Sequence changes in a nanobody against UPF0235 protein GJ688_01230

The target is the bacterial UPF0235 protein GJ688_01230: MLWVQEVPGGVRFKIRVQPRASKNEVCGLLDDALKVRLTAPPVDGEANGACQAFFAKTLSLPKSQVRLVAGETSRTKTVEVIGVSKEQILKLFDSKQTSSV

The starting nanobody, numbered sequentially along its chain, is: ELQLVESGGGLVQAGGSLTVSCAASGFTLDDYLMGWSRQAPGKERELVAGIIPGNYTFYADTVKGRFTISRDNAKNTLYLQMNSLKPEDTAMYYCARLNVFALLSGGPAYWGQGTQVTVSG

This is the structural model for those sequences.
């Protein structure tokens, strides 16, 4: 189950980064984090910038609405996205939580 | 120029199966949030399945376990495999390039012209 926290104007969620991949992609859930593969090397500034760009493109949002708020030197990072709801993020990445039967 | 062309619709008996396809041009499918929506006569358009960059998929409750979305990146083609079809699945099916807002409220998206699926039963 993906960890998602509501914040003023947006949400935060956890990711687990695998660097030096052949392409940028979402790979599934790993515990409470979204596992992602990124082509960027495991250098702090490059991996962090790659996270920002990947999620901005995936969500079709300006880069300024996506930022890393924790885990700059860690493979487990916290991403903040402004202008979206918790339900939107869960529907994308953990649809089990958004679908009520 | 950006185009989405659906095909593969038709008439099928209840309980049957059908696969619809969407050929995309002008962009790479694997880079975007893609989906299938449907609209039955007299009803609002409903997003039934989606796929994000990579292998992550999501489905409406009404089709979970019966429908499977996939893409073939080499052919730049999106698929929807529909099994155990019911008369209420009768609709025009649209391929779409989505954004995050289209997931909940039918916000801005780029659509194809659709392919009709009719389930008789």

All structures and outcomes here are computed predictions, not measurements.

Round 1. What is the binding consequence of changing binder Tyr56 to Ser?

Prediction: Reduced binding. In CDR2, Tyr56 lies against target Val26, Cys27, Gly28 and Phe93. With serine, the complex cannot be modelled reliably, probably because so small a side chain cannot cover this largely nonpolar patch. The starting design remains the parent, the best design so far.

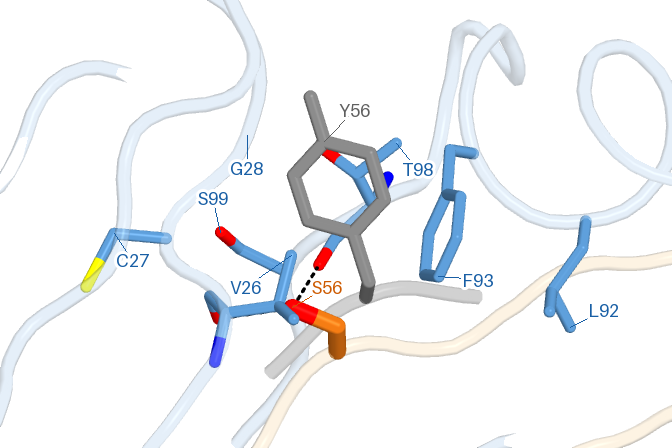
Tyr56 to Ser near target Val26, Gly28 and Phe93, with the old side chain gray, the new one orange and target residues blue. Only one of the repeated predictions is pictured each time, with dashes for its possible hydrogen bonds; the text follows the consensus of the predictions, so the two can differ.

Round 2. Does changing binder Tyr59 to Leu do anything to binding at all?

Prediction: Not really, it's neutral. This CDR2 tyrosine only grazes target Ser99, and leucine only grazes Ser95 and Thr98, so little seems to depend on either side chain. Tyr59 stays.

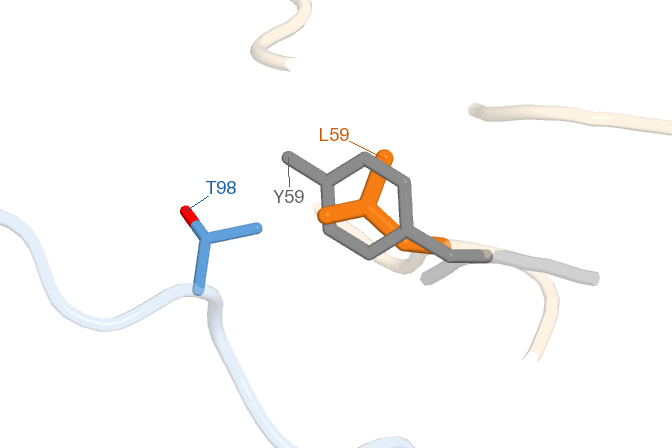
Tyr59 to Leu near target Thr98.

Round 3. Do Asp31 to Trp and Tyr56 to Met together affect how the nanobody binds?

Prediction: They seem to, as binding weakens. Tryptophan cannot replace the salt bridge from Asp31 in CDR1 to target Lys57, and methionine lacks the flat ring of Tyr56. No dependable complex emerges, and either change could be responsible. Both are dropped.

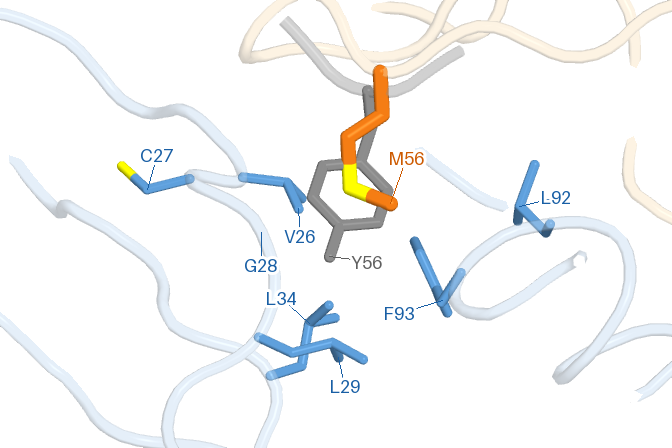
Tyr56 to Met near target Val26, Cys27 and Phe93.

Round 4. What do the binder changes Leu33 to Tyr and Tyr56 to His do to affinity?

Prediction: They reduce it. Leu33 in CDR1 rests on target Leu92 in the parent, while the variant's placement is uncertain. Tyrosine may be too bulky there, or histidine too polar for the patch around target Val26. Neither is kept.

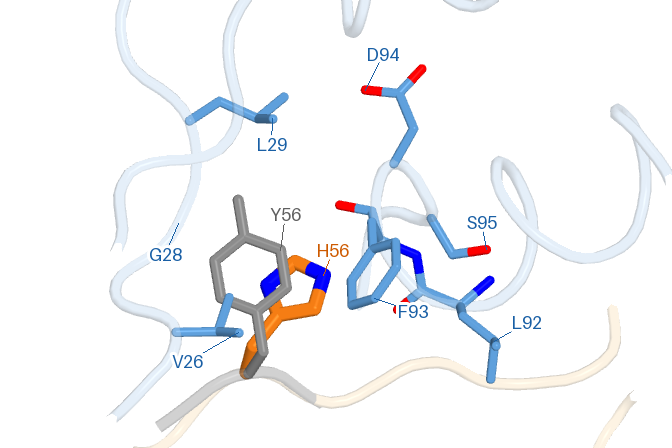
Tyr56 to His near target Val26, Gly28 and Phe93.

Round 5. Does changing binder Phe58 to Leu help or harm binding?

Prediction: Neither, really. Both side chains at this CDR2 position meet target Leu92, suggesting that the contact needs no aromatic ring. Elsewhere, binder Phe101 gains target Gln88 while binder Val100 loses target Val84. Phe58 stays.

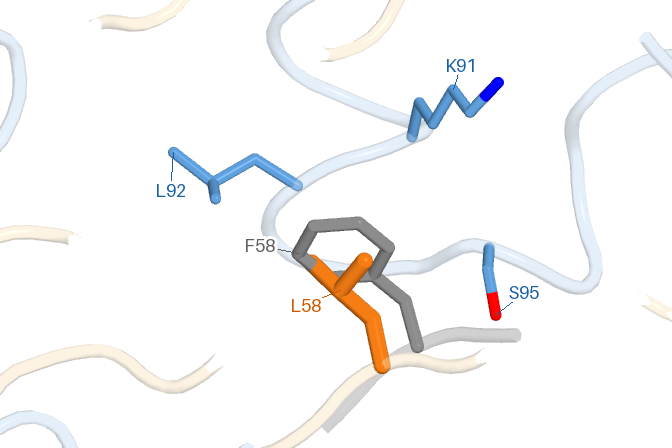
Phe58 to Leu near target Lys91, Leu92 and Ser95.

Round 6. What affinity change is expected from binder Asn55 to Gly with Tyr56 to Phe?

Prediction: None to speak of. In CDR2, Gly55 gives up a faint contact with target Val26. Phe56 loses target Cys27 and Gly28 but holds Val26 and Phe93, so the ring may matter more than the hydroxyl. Other contacts shift, and binder Asp30 loses its salt bridge to target Lys23. The parent stands.

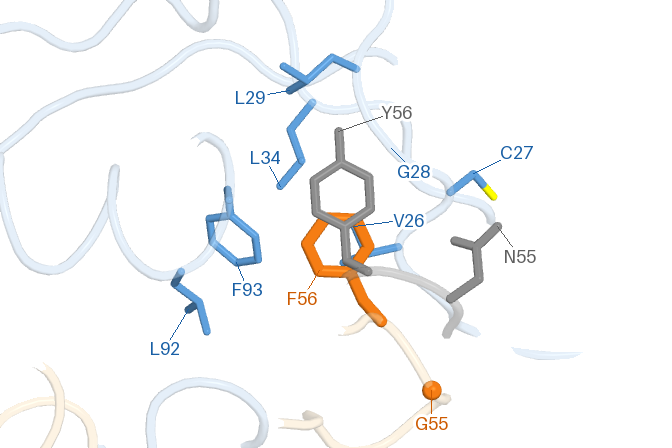
Tyr56 to Phe and Asn55 to Gly near target Val26 and Phe93.

Round 7. What is the binding consequence of changing binder Gly54 to Phe?

Prediction: Essentially unaltered binding. This CDR2 glycine skims target Glu25 and Val26, whereas the new ring presses on target Asn24, Glu25, Phe54 and Lys57. Losses may offset that gain, including the Asp30 salt bridge and the backbone hydrogen bond from binder Pro53 to target Val26. Gly54 stays.

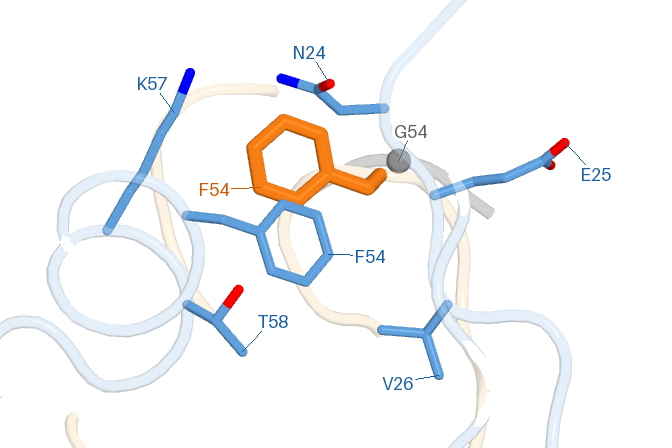
Gly54 to Phe near target Asn24, Glu25, Phe54 and Lys57, with the old binder laid onto the new pose.

Round 8. Does changing binder Thr57 to Lys do anything to binding?

Prediction: No, it's about neutral. Thr57 in CDR2 hardly reaches target Ser95, and lysine finds no lasting partner for its charge. The change is set aside.

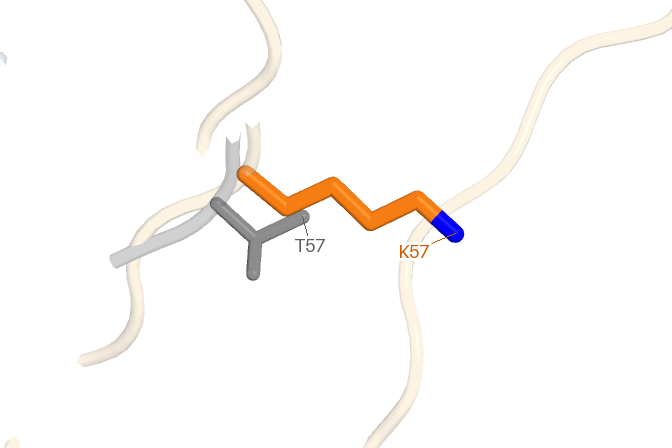
Thr57 to Lys, with no target residue close enough to draw.

Round 9. Does Asn55 to Gln affect how the nanobody binds?

Prediction: It doesn't appear to. Both amides merely brush target Val26, so the extra length seems to add nothing. The parent is unchanged.

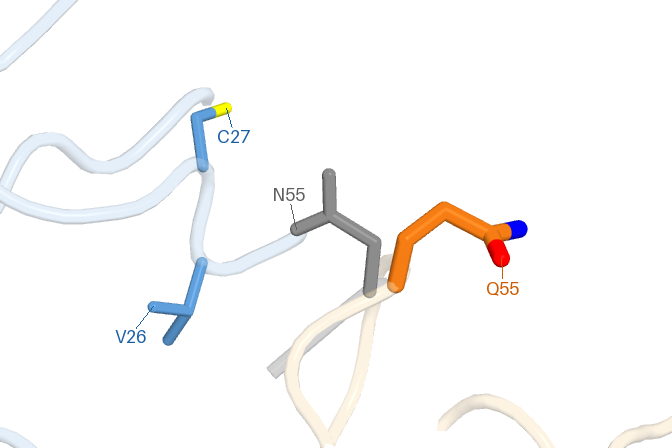
Asn55 to Gln near target Val26 and Cys27.

Round 10. What does changing binder Leu104 to Val do to affinity?

Prediction: It leaves it much the same. This CDR3 leucine lies against target Glu87 and Gln88, and the shorter valine still reaches both. Leu104 stays.

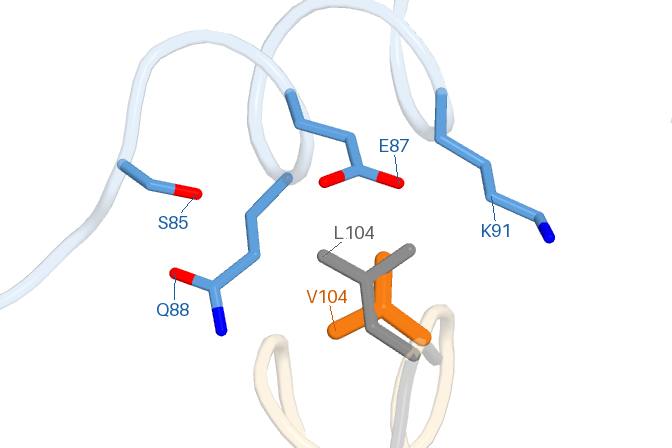
Leu104 to Val near target Glu87, Gln88 and Lys91.

Round 11. Does changing binder Phe101 to Leu help or harm binding?

Prediction: It helps. Phe101 in CDR3 leans on target Leu61, whereas leucine sits lightly by target Gly83, Val84 and Gln88. Binder Ile52 also loses target Leu92. These contacts do not explain the gain, though a smaller side chain may let the loop settle more easily. This variant becomes the parent.

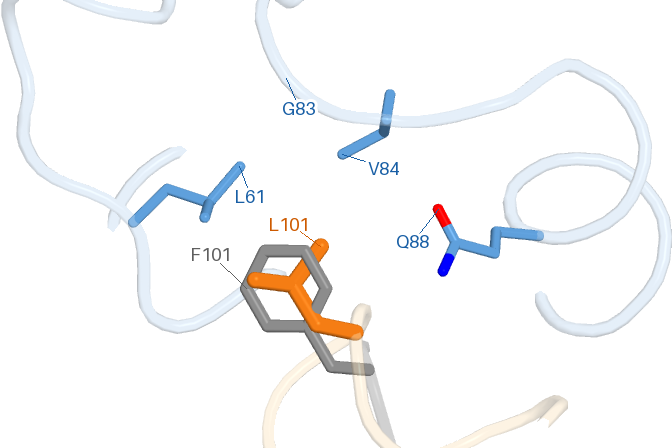
Phe101 to Leu near target Leu61, Gly83, Val84 and Gln88.

Round 12. What affinity change is expected from binder Phe58 to Ile?

Prediction: Little or none. Isoleucine trades target Leu92 for target Val101, one nonpolar partner for another. Target Lys91 gains contact with binder Leu104 but loses a hydrogen bond to the backbone of binder Leu103. Phe58 stays.

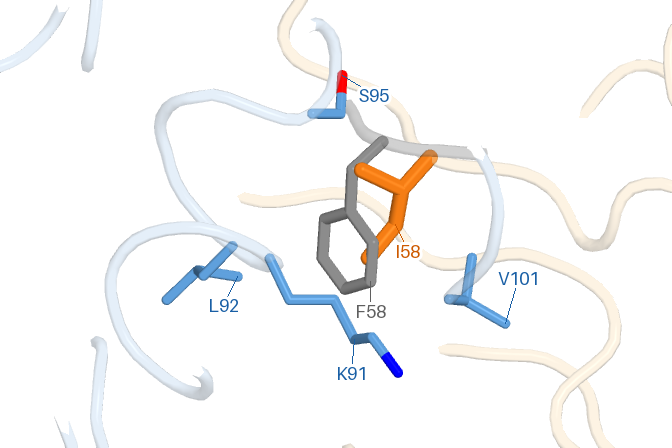
Phe58 to Ile near target Leu92 and Val101.

Round 13. What is the binding consequence of binder Asn55 to Gly with Ser105 to Gly?

Prediction: Greatly enhanced binding. Asn55 only skims target Glu25, while Ser105 in CDR3 and both new glycines have no persistent target contact. The effect is probably indirect, since glycine allows backbone shapes that other residues resist. Hydrogen bonds form from binder Lys64 to target Ser95 and from the binder's Leu101 backbone to target Gln88, and binder Pro53 meets target Lys57. Some packing on target Gly28, Leu92 and Phe93 is lost. Neither change is tested alone, and both join the parent.

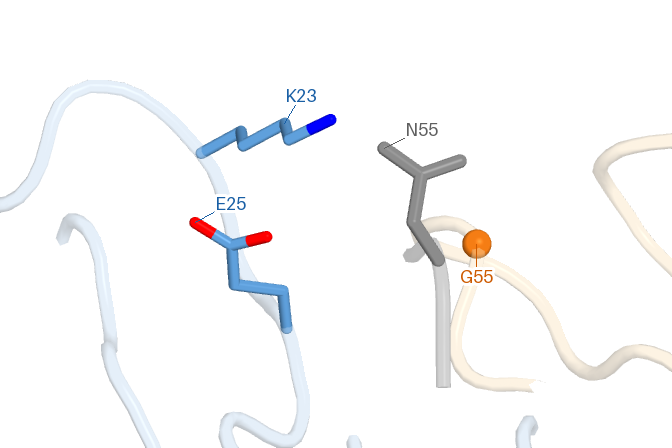
Asn55 to Gly near target Lys23 and Glu25.

Round 14. Do binder Asp31 to Gly and Leu101 to Val do anything to binding?

Prediction: Yes, they weaken it. Gly31 loses the salt bridge to target Lys57 and scarcely reaches that residue. Val101 keeps the backbone hydrogen bond to target Gln88, which binder Val100 now also touches. The missing charge is a plausible cause, but the pair cannot be separated. Both are dropped.

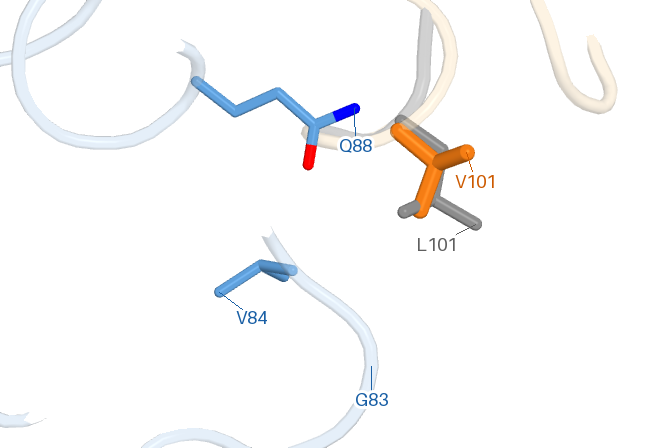
Leu101 to Val near target Gly83, Val84 and Gln88.

Round 15. Do Gly54 to Ala and Asn99 to Ser affect how the nanobody binds?

Prediction: They seem to, as binding improves. Gly54 only brushes target Lys23, Asn24 and Glu25, while alanine, with its added methyl, rests on target Phe54. In CDR3, Ser99 meets target Ser60 as asparagine does. Binder Val100 and Leu101 gain target Gln88 and Leu61 respectively, though Tyr56 loses a hydrogen bond to the target's Phe93 backbone. Closer packing may explain the pair's gain, and both join the parent.

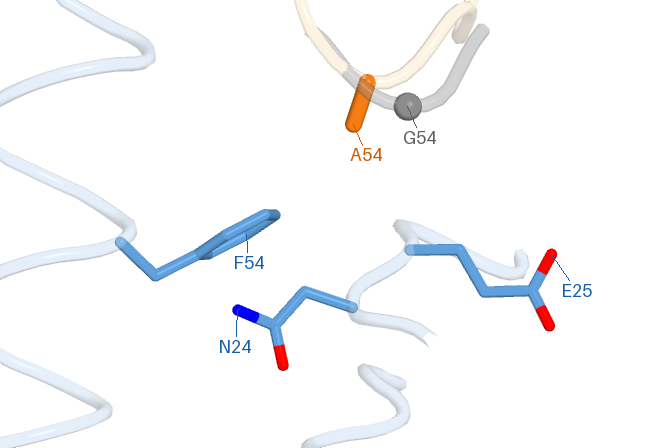
Gly54 to Ala near target Asn24, Glu25 and Phe54.

Round 16. Do binder Leu33 to Gln and Phe58 to Leu help or harm binding?

Prediction: They harm it severely. In the parent, Leu33 lightly touches target Thr58 and Ser60, and Phe58 sits on target Leu92. The variant has no trustworthy bound arrangement. Leu58 is neutral in round 5, which casts suspicion on the polar glutamine, perhaps through poorer support of nearby loops, but that round has a different parent. Neither change is kept.

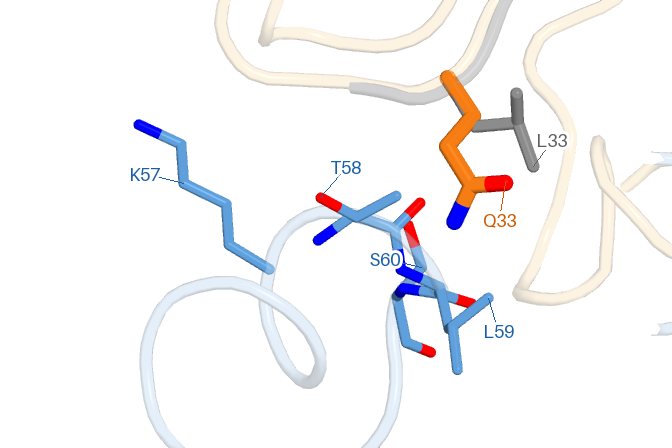
Leu33 to Gln near target Thr58 and Ser60, with the variant laid onto the parent's pose.

The best design comes from round 15 and is predicted to bind far better than the start. It carries Gly54 to Ala, Asn55 to Gly, Asn99 to Ser, Phe101 to Leu and Ser105 to Gly: ELQLVESGGGLVQAGGSLTVSCAASGFTLDDYLMGWSRQAPGKERELVAGIIPAGYTFYADTVKGRFTISRDNAKNTLYLQMNSLKPEDTAMYYCARLSVLALLGGGPAYWGQGTQVTVSG

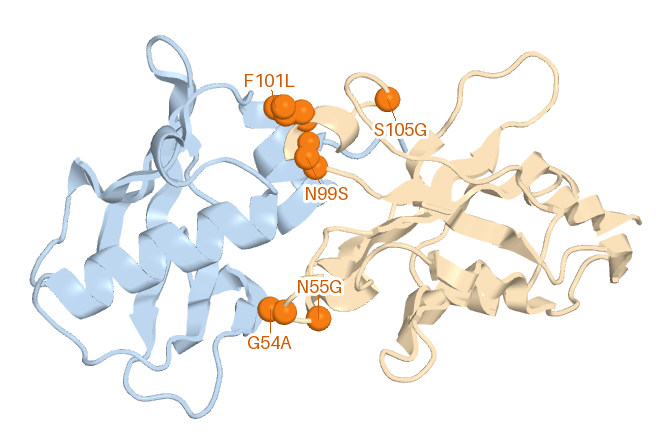
The whole final complex, with the target pale blue, the binder pale orange and side chains that differ from the start as orange spheres.

The predictions favor a binder with an acidic residue at 31 for target Lys57, tyrosine or phenylalanine at 56 for target Val26, and a nonpolar side chain at 58 near target Leu92. Binder Ile52, Pro53 and Ala54 cover target Val26, Phe54, Lys57 and Thr58. In CDR3, they favor aliphatic residues at 100, 101 and 104 against target Leu59, Leu61 and the helix bearing Glu87, Gln88 and Lys91, supported by backbone hydrogen bonds. Small binder residues are favored as pairs, Gly55 with Gly105 and Ala54 with Ser99.

The predictions disfavor serine at binder position 56 and prefer leucine to phenylalanine at 101. On the less certain evidence of paired changes, they also argue against methionine or histidine at 56, removing the charge at 31, and replacing Leu33 with tyrosine or glutamine.